Side-chain replacements in a minibinder against an Actinomyces YbjN domain-containing protein

A binder for this site on the YbjN domain-containing protein from Actinomyces had to cover strands bearing aromatic, aliphatic and very small residues while accommodating the charged groups around them, many of them acidic. Burying nonpolar surface is generally favorable, but a polar group stripped of water needs a new partner.

Target sequence: MSVQPALTLTRVENWLSQRGIAAGPEEDGAVFMGFPGCDIGVYLHDEEAALVVAGMWRGRPAAERLDEMRAFIDTQHRSTYGPDLAVTPAHDPSSLLLSTQMVAYIGAGMSDVQLDAFMDMGLGMTRAFFSAVEDRFPELITWEED

Starting design, a helical minibinder of 69 residues: MSRISRLAIKYVKGEPLTSEEAAELKKWFKLFLRVAERNGDPKIDDDSEEFEEYMKLYLKGYVEYLKSR

Predicted complex (target, then binder):
């Protein structure tokens, strides 16, 4: 088994910088970036030896729509390979949050090719999922594009 | 299945976690909260009842989606 270079958040930050993706500097083991419809955090989970891409949609469906949102998420799980998807109560319990998570295990390190593939897939699939949510629930879009 | 997913399932089922396992799960939930804060939710104090209540709701919802896969 080949040993790959250790994965660090510095390598993630460099990857983002090379692609012109604006992201805040590392804070407590995480790097955050914003897009029109979502926020995405990228972080290392030391105990699990994992690199995580976590996304959160800006829409806030009413809590009464929980079953409707779950049904939509179920269709996305069955029809596409992609991130783990969840709908949870927001801090305001009258509202819901839609979130995503993709995980790569990094105990054996990660090559630049592996990092490139995972980050492209993580950011791309997360944004594609939230775009699909926006297509299905355009009435929940409360932000401006750009 | 990831280690974090196993810990979440243990927690939701009411199975005991070691203090290290509980801290690990809490750390993961804190990272979710930091994304939520950037996404527009208010900051929640780590030592509040509100934090503990929201962690339970979040993990319950997360485990339900693990089961639906």
């Amino acid at each position: 088994m080949s040993v790959q270079p250790a994965l660090t958040l510095t390598r993630v930050e460099n990857w983002l910088s090379q692609r012109g993706i604006a992201a805040g500097p590392e804070e407590d083991g995480a790097v955050f970036m914003g897009f029109p419809g979502c926020d995405i955090g990228v972080y290392l989970h030391d105990e699990e030896a994992a690199l995580v891409v976590a996304g959160m949609w800006r829409g806030r469906p009413a809590a009464e729509r929980l079953d409707e949102m779950r049904a939509f998420i179920d269709t996305q799980h069955r029809s596409t390979y992609g991130p783990d998807l969840a709908v949870t109560p927001a801090h305001d319990p009258s509202s819901l949050l839609l979130s995503t998570q993709m995980v790569a295990y990094i105990g054996a390190g990660m090559s630049d090719v592996q990092l490139d593939a995972f980050m492209d897939m993580g950011l791309g699939m997360t944004r594609a999922f939230f775009s699909a949510v926006e297509d299905r629930f355009p009435e929940l879009i409360t932000w401006e594009e750009d | 299945m990831s280690r974090i997913s196993r810990l979440a399932i243990k927690y939701v089922k009411g199975e005991p976690l070691t203090s290290e396992e509980a801290a690990e799960l809490k750390k993961w939930f804190k990272l979710f909260l930091r994304v939520a804060e950037r996404n527009g939710d208010p900051k929640i104090d780590d030592d509040s009842e509100e934090f503990e209540e929201y962690m339970k709701l979040y993990l319950k919802g997360y485990v339900e989606y693990l089961k639906s896969r």

All structures and effects on binding were computed predictions, and none was measured. Each mutant was made from and compared with the reference, the best design up to that point. Replaced residues always belong to the binder.

1. Leu57 to Gly left predicted binding about the same. In helix 3, the leucine had rested against target Pro89, whereas glycine only grazed Thr88 and Pro89. Binder Tyr54 also lost a hydrogen bond and binder Glu64 a salt bridge, so the contacts did not explain the tolerance. The starting design remained the reference.

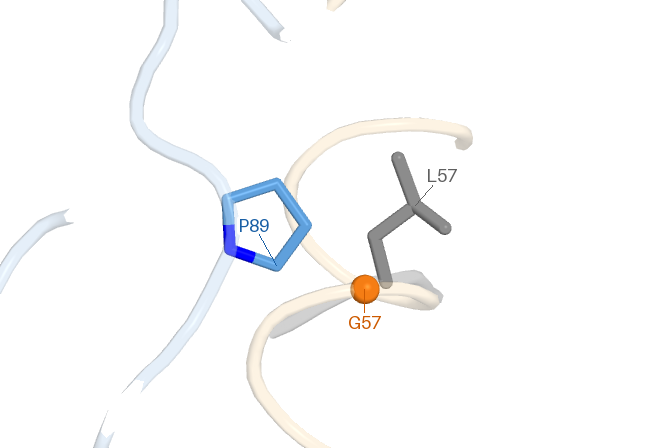
Leu57 to Gly beside target Pro89, with the old side chain in gray, the new residue in orange and the target in blue. Only one of the repeated predictions is pictured each time, with dashes for its possible hydrogen bonds; only those that persist from model to model count as bonds in the text.

2. Leu31 to Phe seemed to enhance predicted affinity. From helix 2, leucine had lain against target Tyr43. The ring kept that contact and extended to target Ala30, Phe32, Gly41 and Ala54, probably filling space left open by the small residues. This mutant became the reference.

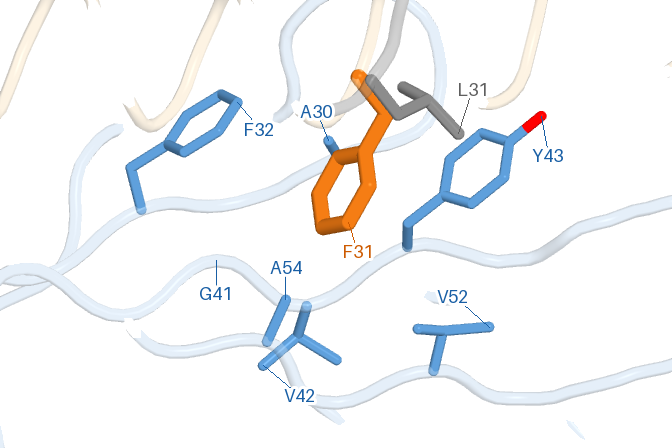
Leu31 to Phe among target Ala30, Phe32, Gly41, Tyr43 and Ala54.

3. With Ile4 to Leu and Ile44 to Asn, the reference was predicted to be by far the better binder. Ile4 in helix 1 had touched target His45, and Ile44 in a loop had touched target His91. The mutant could not be placed reliably on the target, and neither replacement could be blamed alone.

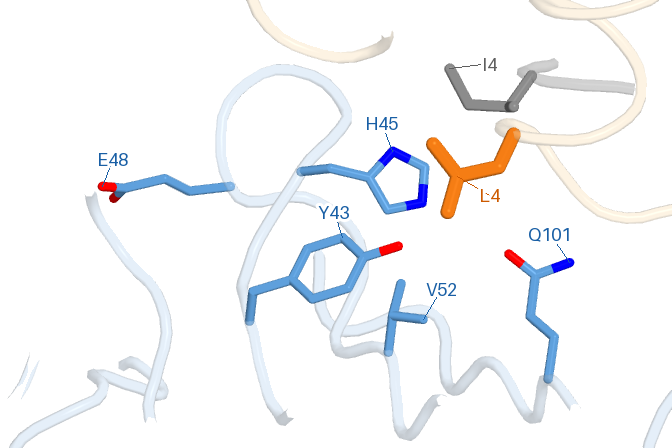
Ile4 to Leu near target Tyr43, His45 and Glu48.

4. The computed effect of Asn39 to Asp with Tyr54 to Ala was strongly unfavorable, and no dependable complex emerged. Asn39 in helix 2 had hydrogen-bonded to target Asp39, Arg60 and the Met56 backbone, and Tyr54 in helix 3 to the target backbone at Pro89 and His91. Repulsion between aspartates and loss of the tyrosine were both plausible causes, but were not separated.

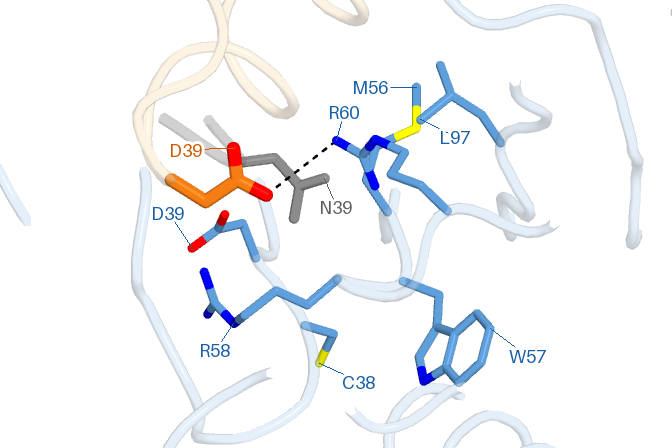
Binder Asn39 to Asp near target Asp39, Met56 and Arg60.

5. Arg34 to Tyr gave poorer predicted binding. This helix 2 arginine had formed salt bridges with target Glu27 and Asp28. Tyrosine lay against target Glu27, Ala30 and Phe32, but a neutral ring apparently could not replace a positive charge beside the acidic loop.

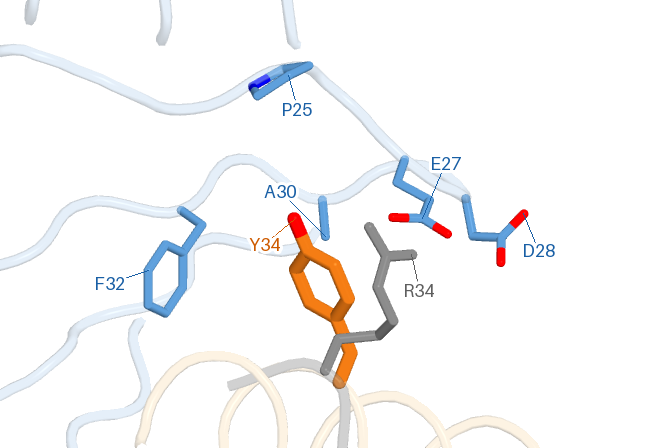
Arg34 to Tyr beside target Glu27, Asp28, Ala30 and Phe32.

6. Trp28 to Phe appeared to leave modelled affinity intact. The smaller ring on helix 2 still touched target Gln101 but could not hydrogen-bond to it, suggesting that this bond contributed little. Tryptophan was retained.

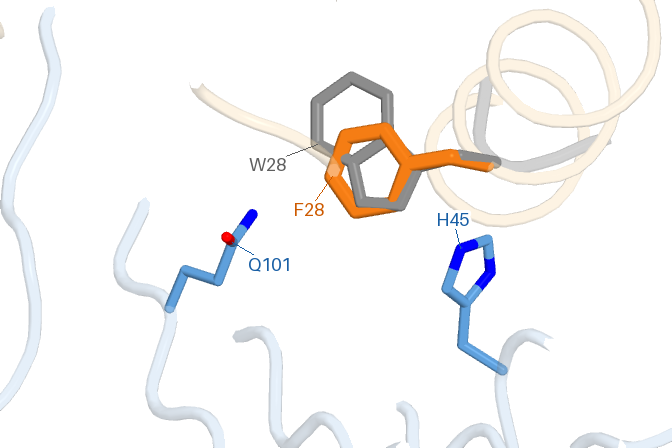
Trp28 to Phe near target His45 and Gln101.

7. With Tyr65 to Ile and Arg69 to Met, the mutant was expected to match the reference. Tyr65 in helix 3 had contacted target Ile73, Leu85 and Ala86 and bonded to the Leu85 backbone; isoleucine kept only Ala86. At the binder's end, methionine touched target His77 and Asp84 without arginine's salt bridge to Asp84. The lost interactions seemed dispensable or offset, and neither replacement was kept.

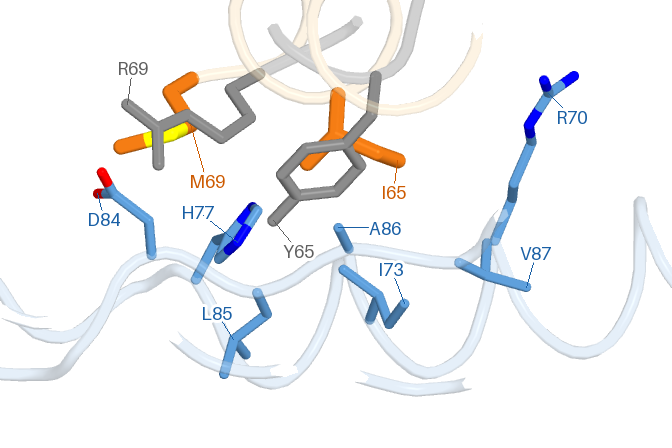
Tyr65 to Ile and Arg69 to Met near target Ile73, His77, Asp84, Leu85 and Ala86.

8. The predicted effect of Arg3 to Glu with Tyr65 to Phe was neutral. Either residue at position 3 merely brushed target Tyr105. Phe65 gave up the backbone hydrogen bond but added contacts with target Arg70, His77 and Val87. The wider packing brought no evident advantage, and the reference stood.

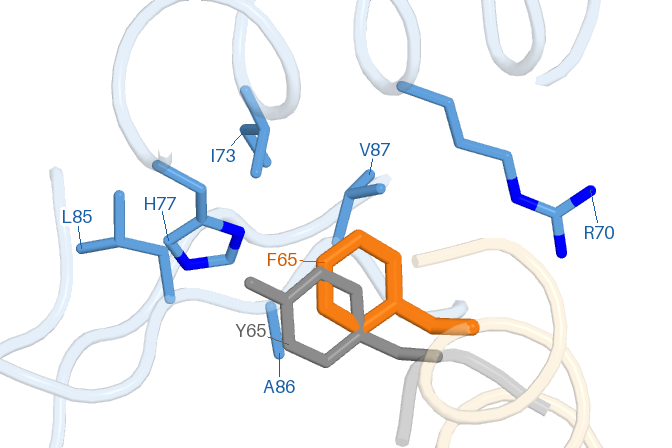
Tyr65 to Phe among target Arg70, Ile73, His77, Leu85, Ala86 and Val87.

9. Arg3 to Glu alone left computed binding unaffected and was set aside. This helix 1 position had only glancing contact with target Tyr105 before and after, which probably explained its tolerance of charge reversal.

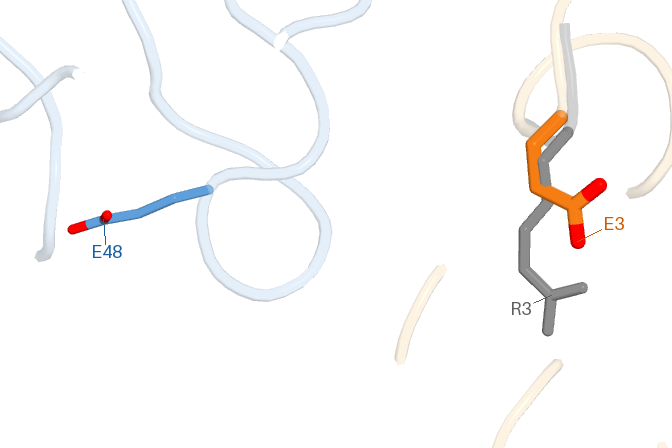
Arg3 to Glu near target Glu48.

10. Trp28 to Tyr with Tyr58 to Phe seemed to preserve predicted affinity. Tyr28 kept the hydrogen bond to target Gln101 and leaned on target Tyr43. In helix 3, Phe58 met target Thr88 as tyrosine had, suggesting that the hydroxyl was unnecessary. The reference was unchanged.

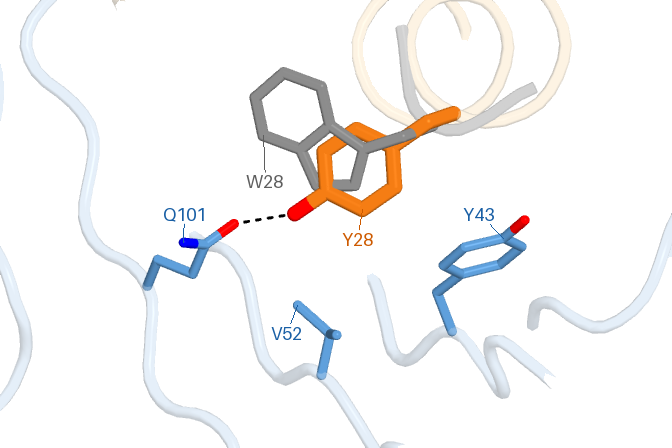
Trp28 to Tyr near target Tyr43, Val52 and Gln101.

11. With Tyr65 to Asn, the mutant was predicted to outperform the reference. Asparagine touched target Ala86 and Val87, and the hydrogen bond to the target backbone moved from Leu85 to Val87. Since the mutants bearing isoleucine or phenylalanine here had gained nothing, the benefit plausibly came from a short amide well placed against the strand. Asn65 joined Phe31 in the reference.

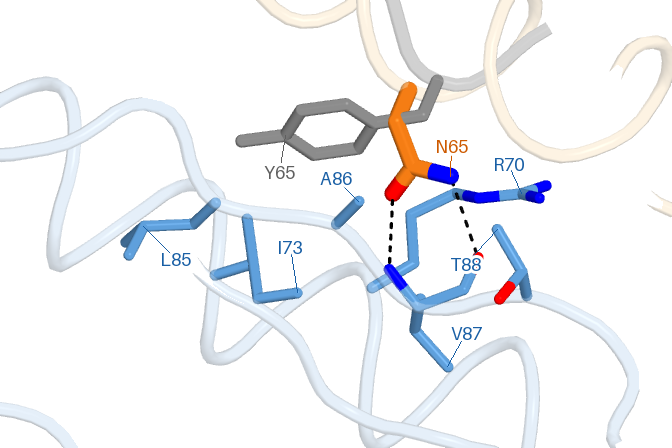
Tyr65 to Asn beside target Leu85, Ala86 and Val87.

12. Val35 to Phe was neutral for modelled binding. In helix 2, valine had contacted target Phe32, Asp39 and Met56, and the ring added Ile40, Gly41, Ala54 and Gly55. Binder Phe31, however, lost contact with target Phe32 and Gly41, so one ring may have gained at the other's expense. The reference kept valine.

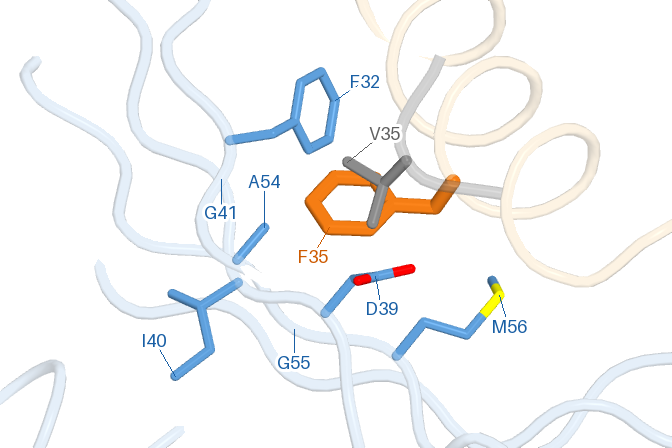
Val35 to Phe among target Phe32, Asp39, Gly41, Ala54 and Met56.

13. Val35 to Trp with Ala36 to Arg gave far poorer predicted binding. Both original helix 2 residues had touched target Met56, and the mutant had no credible bound arrangement. Two bulky neighbors may have overcrowded this surface, although their separate effects were unknown.

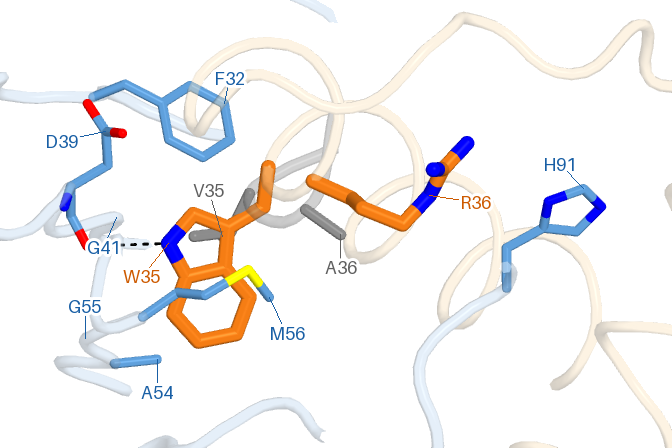
Val35 to Trp and Ala36 to Arg near target Phe32, Asp39, Met56 and His91.

14. Arg38 to Glu appeared to diminish computed affinity. The helix 2 arginine had paired with target Glu27 and rested on target Phe32. Glutamate kept the ring contact but lost the salt bridge and lay against target Asp39, where like charges probably repelled.

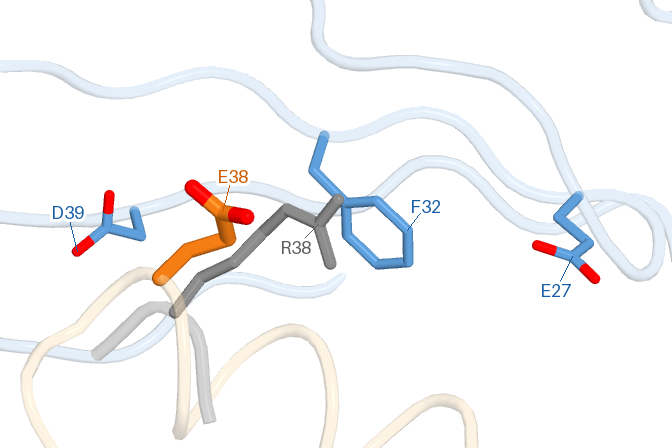
Arg38 to Glu beside target Glu27, Phe32 and Asp39.

15. With Phe32 to Val and Val35 to Phe, the mutant was expected to bind better than the reference. Binder Phe32 in helix 2 had contacted target Met56 and Leu97, whereas valine scarcely reached Met56. Phe35 again spread over the target strands around Gly41 and Gly55. Because Phe35 alone had been neutral, the smaller residue at 32 made the difference in this setting, perhaps by easing crowding near Met56. Val32 was not tested alone, and both replacements were carried forward.

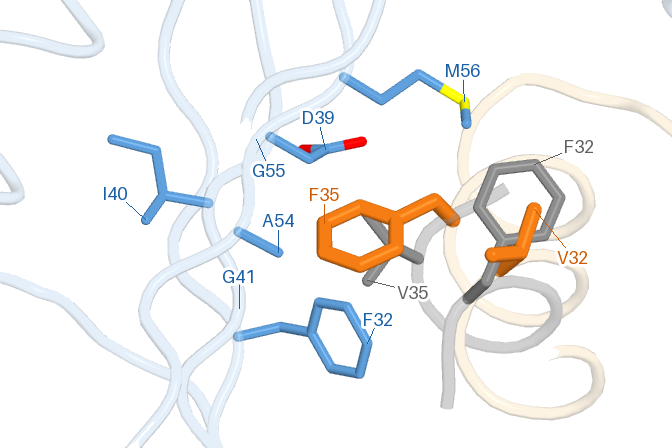
Binder Val35 to Phe and Phe32 to Val near target Phe32, Gly41, Gly55 and Met56.

16. The predicted effect of Phe31 to Leu with Ala36 to Asp was neutral. Leucine kept contact with target Tyr43 but lost Gly29 and Ala30, while aspartate formed a salt bridge with target Arg60, which alanine had hardly reached. A loss and a gain may have cancelled, or Phe31 may have mattered less beside Phe35. Neither replacement was adopted.

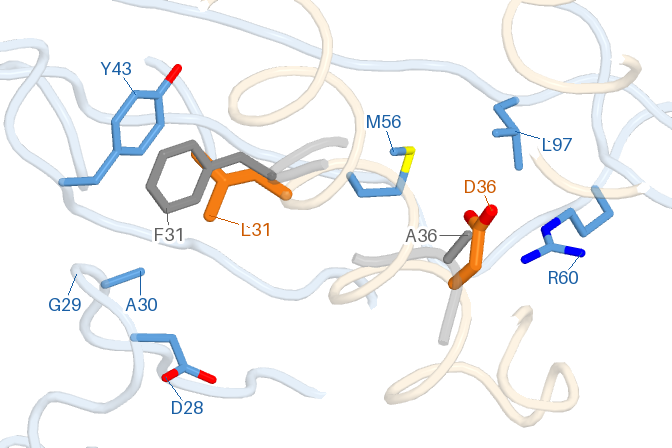
Phe31 to Leu and Ala36 to Asp near target Gly29, Ala30, Tyr43 and Arg60.

17. Arg3 to Tyr left predicted binding about the same. In this reference, Arg3 touched target Glu48 and made a backbone hydrogen bond to it; tyrosine only skimmed target Tyr105. The position again seemed to contribute little, and arginine stayed.

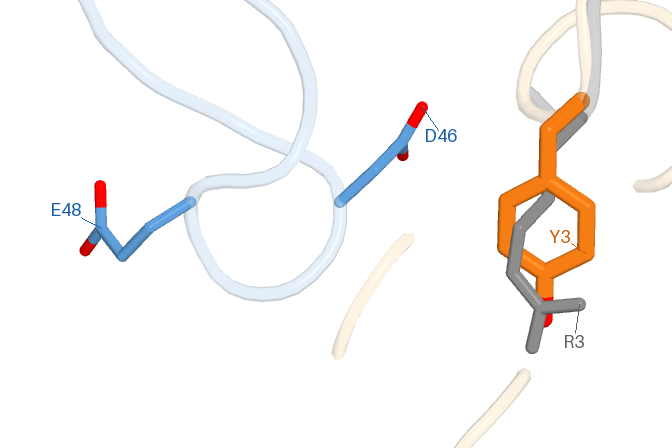
Arg3 to Tyr near target Asp46 and Glu48.

The best design of the series was mutant 15, which combined Leu31 to Phe, Phe32 to Val, Val35 to Phe and Tyr65 to Asn. Its interface was modelled with confidence, and its predicted binding was far better than that of the starting design.

Final sequence: MSRISRLAIKYVKGEPLTSEEAAELKKWFKFVLRFAERNGDPKIDDDSEEFEEYMKLYLKGYVENLKSR

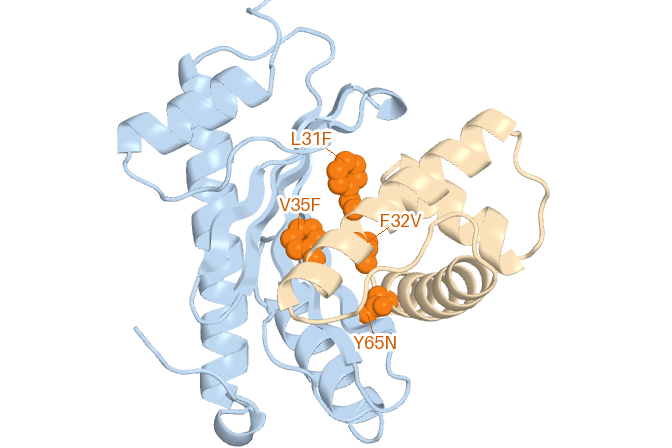
The whole final complex, with the target in pale blue, the binder in pale orange and the side chains that differ from the start as orange spheres.

Overall, the predictions favored a binder whose helix 2 laid phenylalanines at 31 and 35 over the target's small residues, with a compact valine at 32. They favored arginines at 34 and 38, facing the acidic patch of target Glu27, Asp28 and Asp39, and a short amide at 65 in helix 3 to bond with the backbone of target Val87. Binder positions 3 and 57 were permissive, and 28 and 58 accepted the other aromatic residues tried.

The predictions disfavored tyrosine at 34, a negative charge at 38, and bulky residues at 35 and 36 together. They also favored keeping binder Ile4, Ile44, Asn39 and Tyr54, although these were tested only in pairs and their individual importance remained uncertain.